# Recognition of ribosomal protein L14 by a minibinder

A surface that mixes histidine and proline with charged side chains poses a double problem: a partner must cover the rings while compensating any polar groups that it removes from water. The site studied here, on 50S ribosomal protein L14 from Eubacteriales, was of this kind. All structures and binding outcomes described below were computed, not measured.

Target: MVFEEGQVVVSQAGHDKGNLYCVIGVDGEFLLLADGKRKKVDRPKRKRRSHAAGAGYPAHPHVLSLRRNGQSPADSELRRALAAVRDQMSSDQGGNTLGKK

Starting minibinder, 86 residues: SEYNFKIFGIFPLSPDFVSVLVFMKDEDVSEEEVRAVGEIVGREVVRKMGPKKIEVFIYKPGAKPSVKNPPLQQYTWSAEEILAMQ

The predicted pose of the binder on its target:
Amino acid sequence: MVFEEGQVVVSQAGHDKGNLYCVIGVDGEFLLLADGKRKKVDRPKRKRRSHAAGAGYPAHPHVLSLRRNGQSPADSELRRALAAVRDQMSSDQGGNTLGKK
Amino acid sequence: SEYNFKIFGIFPLSPDFVSVLVFMKDEDVSEEEVRAVGEIVGREVVRKMGPKKIEVFIYKPGAKPSVKNPPLQQYTWSAEEILAMQ
Repeated sequence: MVFEEGQVVVSQAGHDKGNLYCVIGVDGEFLLLADGKRKKVDRPKRKRRSHAAGAGYPAHPHVLSLRRNGQSPADSELRRALAAVRDQMSSDQGGNTLGKK
Repeated sequence: SEYNFKIFGIFPLSPDFVSVLVFMKDEDVSEEEVRAVGEIVGREVVRKMGPKKIEVFIYKPGAKPSVKNPPLQQYTWSAEEILAMQ
């Protein structure tokens, strides 16, 4: 299972099972996870790859953009990015199609 | 007729700032076509949702967004800028 920075994952084990996090780093078999709330960007949770699964949604494009430029997201940005993923998970539809004539 | 792009998702980042993820339907598109898509999407999202600032990320069909796989183009506009583009 390959994880990458910016990806949204769900905890599969432990006290925080079911919580959403953003991958902000990979350290061997461990993921560095933050949600901007209980696990802030500067104090991420360390979790084994085997105890996380992808949320089934693409990595957040703004987070990816920041990381490409050597920047870290703010805690508030992570909170809102994860809220957006939760909303998409609830609705089964990720957005509007705007290119119609 | 069908459009040459699809909005995958709209992602609020703050009360006034929204990011949009778009995939083109055609593999071989010009920079001008991509720009036109960005402007269409940006205007529509601003009109419907009212953010002060918008970001539009446009990818090739089937691309997997990642740090190593950047979008074809990324646009950032104020609401004033994008609404004035006509």

The binder's strands initially lay against target P58, H60, P61, H62 and S65, while its loops reached target R68 and R80. Each step made one or two replacements in the baseline, the best design up to that point, and was judged against it.

## 1. F8K/F11V

In the binder's first strand, F8 rested on target P58, and F11 on target H60 and P61. The prediction was that F8K/F11V strengthened binding, and the variant became the baseline.

The binder shifted. K8 only grazed target Q88, while V11 met target H60 and R80. Binder L21 moved from target P58 to P61, where binder Y59 joined it, and the binder's P12 backbone hydrogen-bonded to target R80. Binder L13 left target H60, and binder P15 left target R80. Removing aromatic bulk probably let the sheet settle differently, although neither replacement was tested alone.

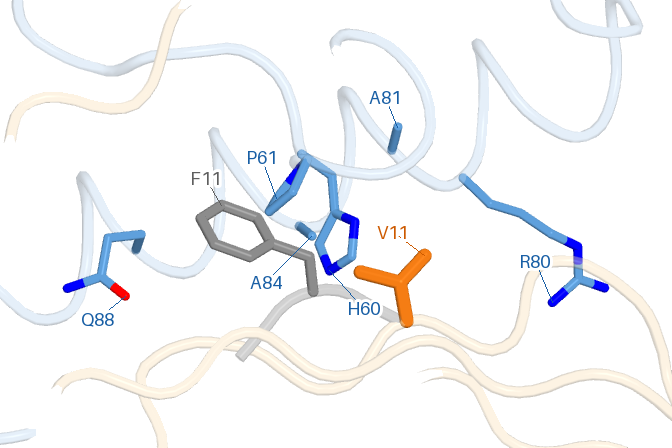
F11V near target H60, P61, R80 and A84, with the old side chain gray, the new one orange and target residues blue. In every panel, a dashed line is a polar contact in that particular model; only those that persist from model to model count as bonds in the text.

## 2. Y59F

Binder Y59, in the third strand, lay against target P61. With Y59F, predicted affinity was neither appreciably raised nor lowered, and the baseline stood.

F59 kept the same contact. Aromatic faces pair well with proline rings, and the tyrosine hydroxyl apparently added little.

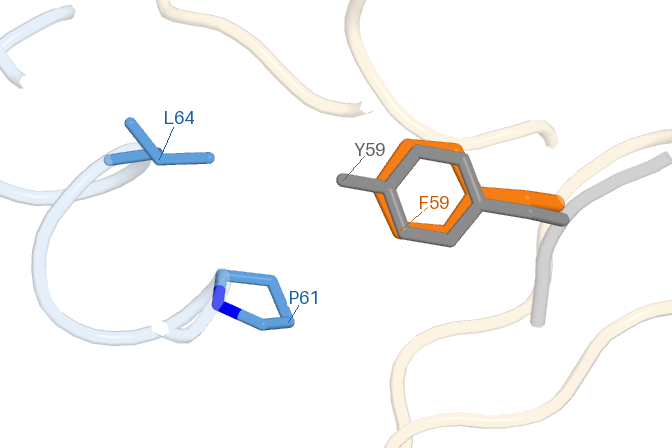
Y59F beside target P61 and L64.

## 3. S14G/M85L

Neither S14, in the binder's first strand, nor M85, near its C terminus, had a steady target contact. Once S14G/M85L was introduced, binding was expected to increase, and both replacements were carried forward.

G14 brushed target R80, while L85 stayed free of the target. Binder L13 gained packing against target A81, and the bond from binder P12 to target R80 disappeared. Glycine's small size and backbone freedom may have eased the neighbouring leucine into place, but a contribution from M85L could not be excluded.

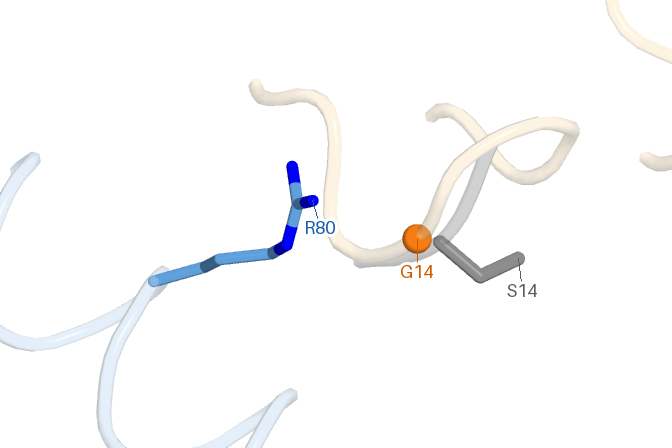
S14G beside target R80.

## 4. S66Y/P71S

In a binder loop, S66 made a backbone hydrogen bond to target R68, which binder P71 also touched lightly. For S66Y/P71S, the direction of predicted binding was steeply downward, and the baseline was kept.

The variant could not be placed reliably on the target. A bulky tyrosine or the loss of proline's rigidity might have disturbed the loop, but there were no trustworthy contacts to decide the matter.

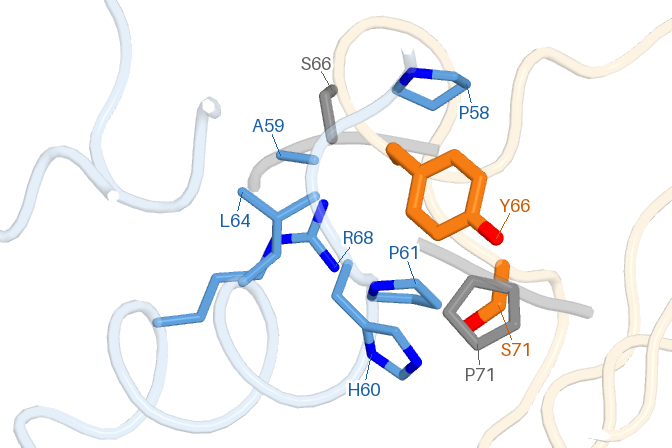
S66Y/P71S with target P58, H60, P61, L64 and R68.

## 5. P15W/Q74T

Binder P15, in a loop, had no steady partner, whereas Q74, in the fourth strand, hydrogen-bonded to target S65. P15W/Q74T was predicted to weaken binding greatly and was set aside.

Neither new residue engaged the target steadily. Threonine was probably too short to reach the serine as glutamine had, though exchanging a loop proline for tryptophan may also have been costly.

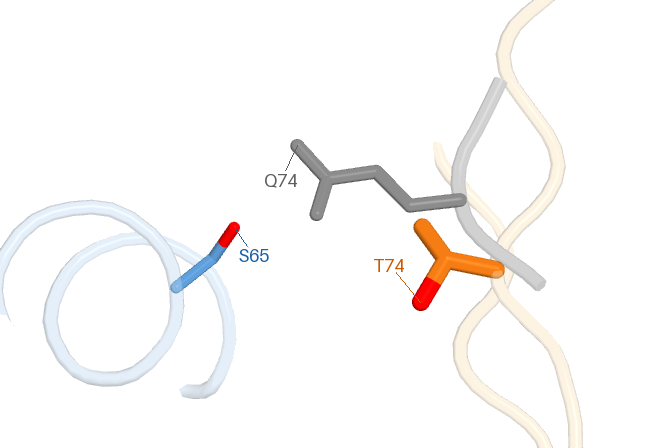
Q74T with target S65.

## 6. G14E/V67S

Binder G14 skimmed target R80, and V67, in a binder loop, held target R68 through packing and a backbone hydrogen bond. Relative to the baseline, G14E/V67S sharply lowered the computed affinity and was not retained.

E14 hydrogen-bonded to target S76, and S67 to target E4. However, binder positions 66 and 67 both lost their backbone bonds to target R68, and binder L13 left target A81. The new polar contacts seemed poor compensation, perhaps because water could satisfy those groups equally well.

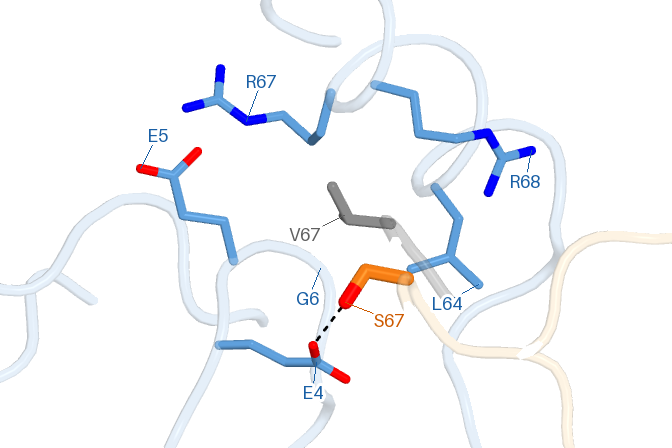
V67S among target E4, L64, R67 and R68.

## 7. V11F/L85Q

Binder V11 sat against target H60 and A84, while binder L85 lay outside the interface. With V11F/L85Q in place, binding was expected to decrease greatly, so the baseline remained.

The pose shifted, with F11 on target H60 and P61 and Q85 still unengaged. Binder L13 exchanged target A81 for H60, binder L21 regained target P58, and binder Y59 lost target P61. This resemblance to the starting arrangement suggested that the large ring at position 11 had reversed the shift of step 1.

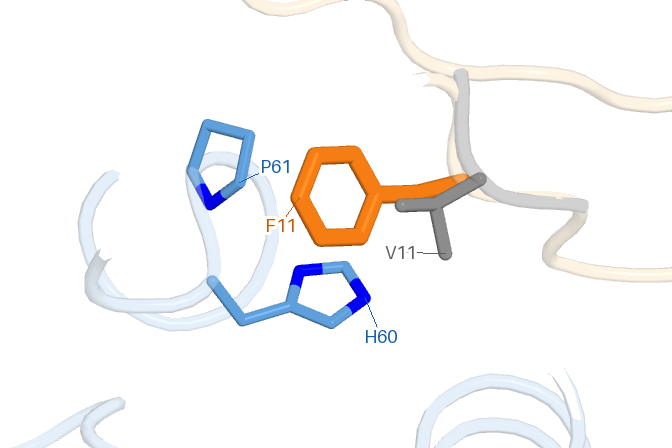
V11F with target H60 and P61, the old binder superimposed on the new pose.

## 8. E55N/V67N

E55, in the binder's third strand, lay against target H62 and hydrogen-bonded to it, while binder V67 held target R68. Predicted binding for E55N/V67N went sharply downward, and the pair was discarded.

No dependable pose emerged. Asparagine lacks glutamate's reach and charge, and it is more polar than valine, so separate parts of the interface may have suffered together.

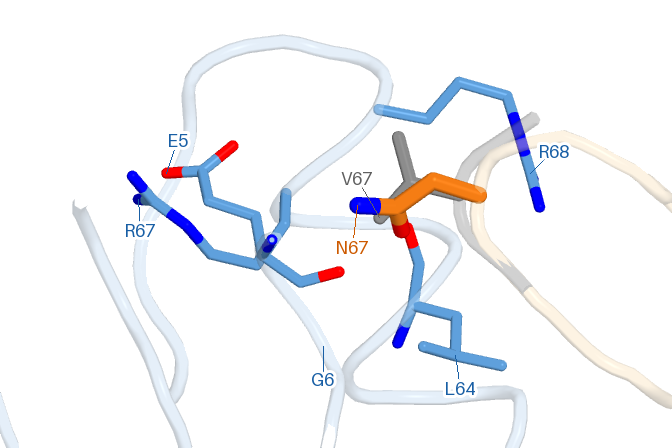
V67N near target L64, R67 and R68, the variant superimposed on the earlier design's pose.

## 9. S19E/L21F

In the binder's second strand, S19 lightly touched target H60 and H62, and L21 rested on target P61. The prediction was that S19E/L21F severely weakened binding, and the baseline was unchanged.

The variant's placement was too uncertain to assign contacts. Both replacements added bulk at the centre of the binding face, making crowding a plausible cause.

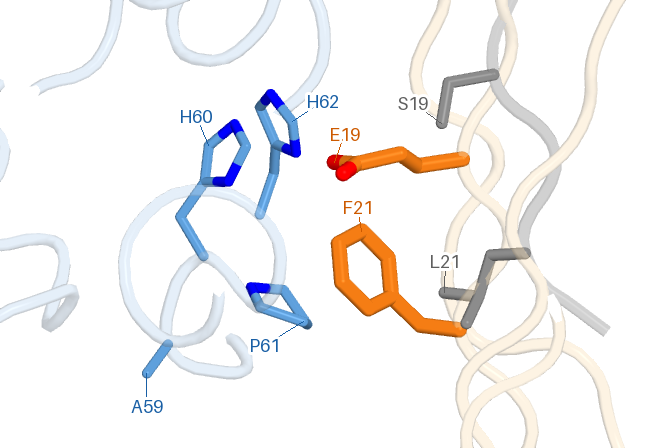
S19E/L21F facing target A59, H60, P61 and H62.

## 10. S66D

Binder S66 engaged target R68 through a backbone hydrogen bond. With S66D, modelled affinity was lowered relative to the baseline, which was kept.

D66 preserved that bond, and binder K68 gained a salt bridge to target E4, so the contacts did not explain the decline. One possibility was that an added negative charge sat poorly near the target's acidic E4 and E5.

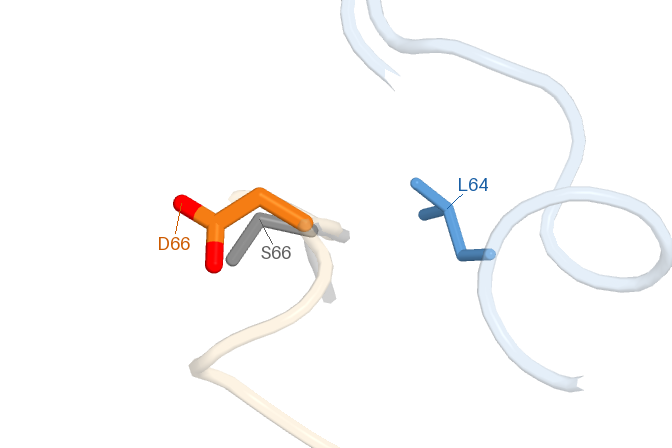
S66D beside target L64.

## 11. F57N/V67E

F57, in the binder's third strand, spanned target P61, H62 and S65, while binder V67 lay on target R68. Once F57N/V67E was made, binding was expected to fall far below the baseline, and neither replacement was kept.

N57 touched only target P61. E67 retained the backbone bond to target R68 and packed against target R67 and R68. With the loop still attached, the loss of the broad aromatic surface seemed the likelier cause, though it was not isolated.

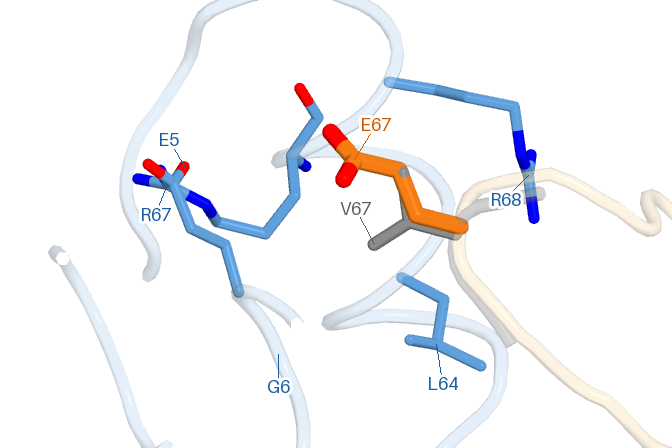
V67E among target E5, L64, R67 and R68.

## 12. S66R/V67I

Binder S66 and V67 both formed backbone hydrogen bonds to target R68, against which the valine also packed. For S66R/V67I, predicted binding showed no clear movement in either direction, and the baseline stood.

Both bonds survived. R66 added a salt bridge to target E4, and I67 nestled among target E5, L64, R67 and R68. The extra contacts brought no evident benefit, possibly because desolvating and ordering an arginine offset their value.

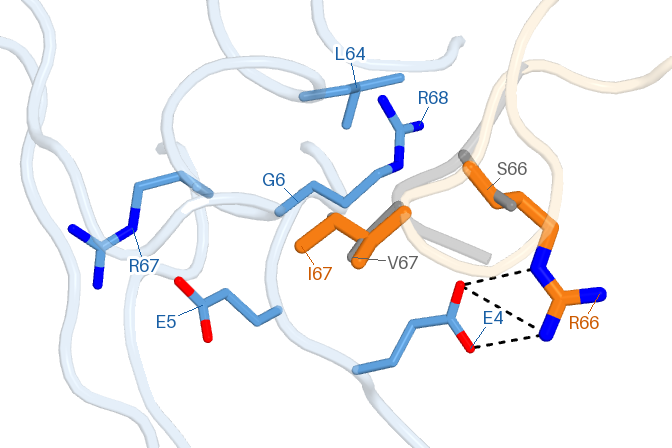
S66R/V67I with target E4, E5, L64, R67 and R68.

## 13. F17L

F17, in the binder's second strand, lay against target H62. F17L was predicted to weaken binding and was not adopted.

L17 made only glancing contact with the histidine. Since leucine is also hydrophobic, the reach and flat face of the phenyl ring were probably what mattered.

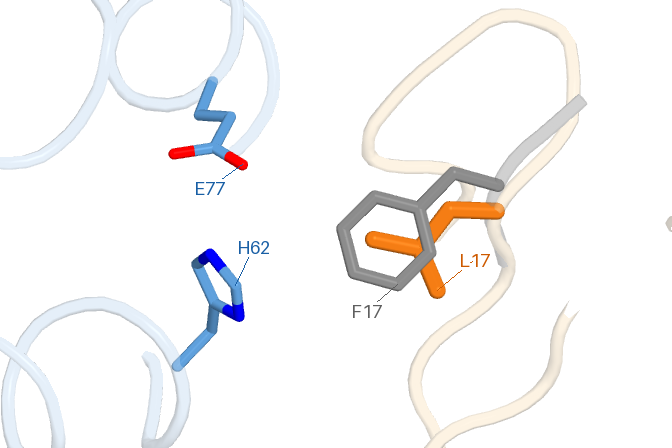
F17L near target H62 and E77.

## 14. V11F/Q74E

Binder V11 contacted target H60 and A84, and binder Q74 hydrogen-bonded to target S65. Relative to the baseline, the computed affinity of V11F/Q74E was greatly lowered, and the variant was dropped.

E74 kept the hydrogen bond and added a salt bridge to target R68. F11, however, returned to target H60 and P61, and the pose shifted as in step 7, again parting binder L13 from target A81 and binder Y59 from target P61. The same rearrangement with a different companion replacement pointed to V11F as the likely cause.

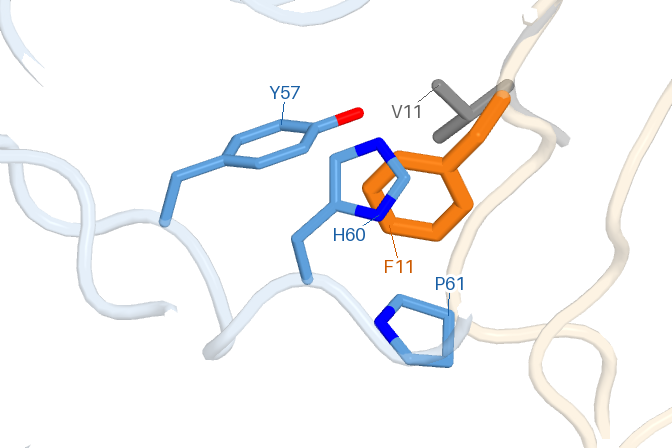
V11F with target Y57, H60 and P61, the old binder superimposed on the new pose.

## 15. G14S/E27K

Binder G14 lay just within reach of target R80, and E27, in a binder loop, had no steady contact. With G14S/E27K in place, binding was expected to decrease, and the baseline was retained.

S14 still grazed target R80, and K27 found no partner. Binder P12 recovered its backbone bond to target R80, while binder L13 moved from target A81 to E77. This partial reversal of step 3 supported a preference for glycine, although both comparisons included a second replacement.

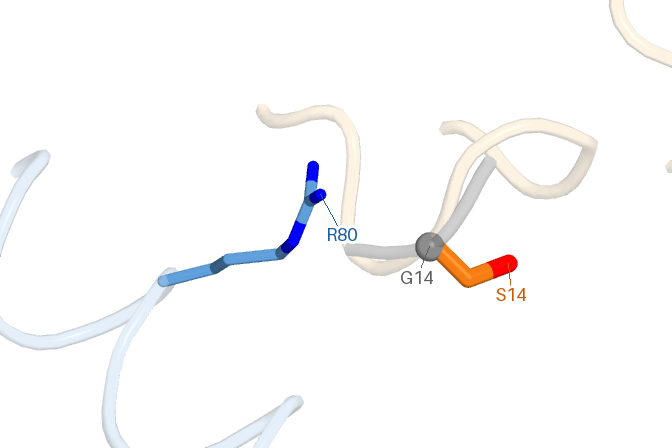
G14S beside target R80.

## 16. L13P/L21V

Binder L13 packed against target H62 and A81, and binder L21 against target P61. The predicted direction of binding for L13P/L21V was strongly downward, so the pair was set aside.

P13 contacted target H60 and H62, and V21 stayed on target P61. Elsewhere, binder F57 lost target H62, and binder Y59 lost target P61. Proline may have distorted the first strand, or the shorter valine may have altered how the sheet was seated.

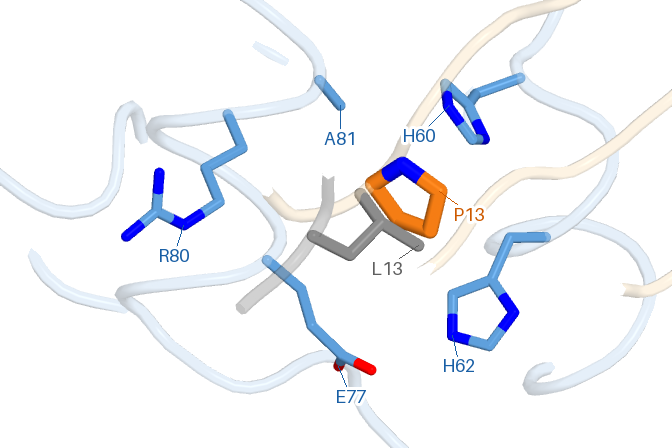
L13P among target H60, H62, E77, R80 and A81.

## 17. F17M

The ring of binder F17 rested against target H62. The prediction was that F17M greatly weakened binding, and the baseline stayed.

M17 scarcely reached the histidine. Packing was also lost between binder E55 and target H62, and between binder L13 and target A81. Together with step 13, this suggested that the rigid ring supported neighbouring contacts as well as its own, a role for which flexible methionine was poorly suited.

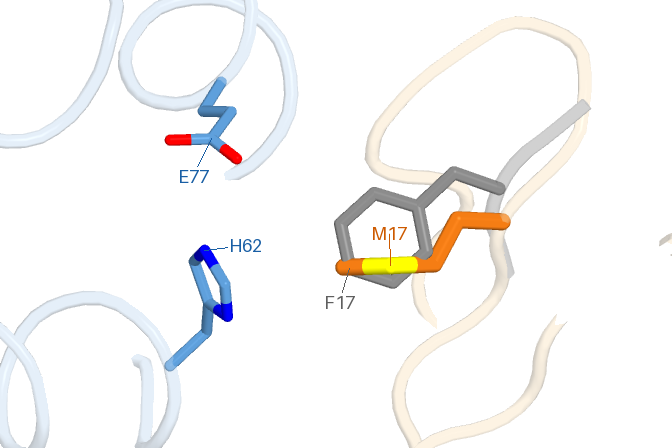
F17M near target H62 and E77.

## 18. E55H/P70D

Binder E55 hydrogen-bonded to and packed against target H62, while P70, in a binder loop, leaned on target R68. E55H/P70D lowered modelled affinity far below the baseline and was not carried forward.

No reliable bound arrangement was found. As in step 8, removing the carboxylate partner of target H62 was a plausible cause, but the loss of the proline could also have loosened the loop.

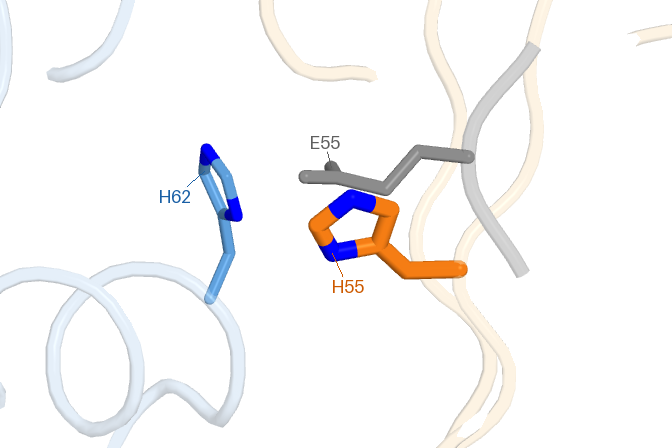
E55H beside target H62.

## 19. K64F

Binder K64, in the loop after the third strand, had no lasting contact with the target. Once K64F was introduced, binding was expected to increase, and the variant became the baseline.

F64 covered target G56, Y57 and P58. Binder S19 gained a hydrogen bond to target H60, binder P12 regained its backbone bond to target R80, and binder L13 reached target E77. The phenyl ring probably suited this patch because glycine, tyrosine and proline offer surfaces on which a flat, nonpolar group can lie, extending the interface at its edge.

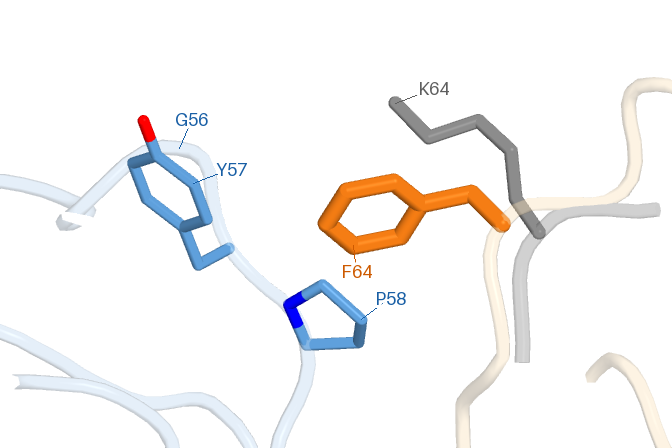
K64F with target G56, Y57 and P58.

## The resulting design and the preferences of the site

The best design overall carried F8K/F11V/S14G/K64F/M85L. It was predicted to bind far better than the starting design, and its interface was modelled with confidence.

Final sequence: SEYNFKIKGIVPLGPDFVSVLVFMKDEDVSEEEVRAVGEIVGREVVRKMGPKKIEVFIYKPGAFPSVKNPPLQQYTWSAEEILALQ

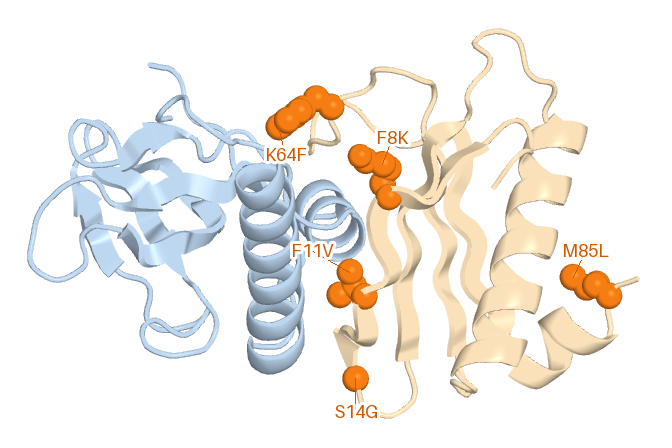
The whole final complex, with the target pale blue, the binder pale orange and side chains that differ from the start as orange spheres.

The predictions favored a sheet fitted closely around target H60, P61 and H62. On the binder, this meant a compact V11, leucines at 13 and 21, a small polar S19, and aromatic rings at 17, 57 and 59, with tyrosine or phenylalanine serving about equally at 59. Binder E55 supplied a carboxylate for target H62, binder Q74 had the length to reach target S65, and glycine appeared preferable at 14. Positions 17, 59, 64 and 66 were tested singly, while the other preferences were inferred from paired replacements.

In the binder's long loop, the predictions favored phenylalanine at 64 against target G56, Y57 and P58. They also favored intact backbone hydrogen bonds from positions 66 and 67 to target R68, with valine or isoleucine at 67.

They argued against phenylalanine at binder position 11, leucine or methionine at 17 and aspartate at 66, and against variants that enlarged 19 and 21 together, put proline at 13 or gave up E55 or F57. Added salt bridges never accompanied a predicted gain. The one gain traceable to a single replacement came from placing an aromatic ring at the rim while preserving the central fit.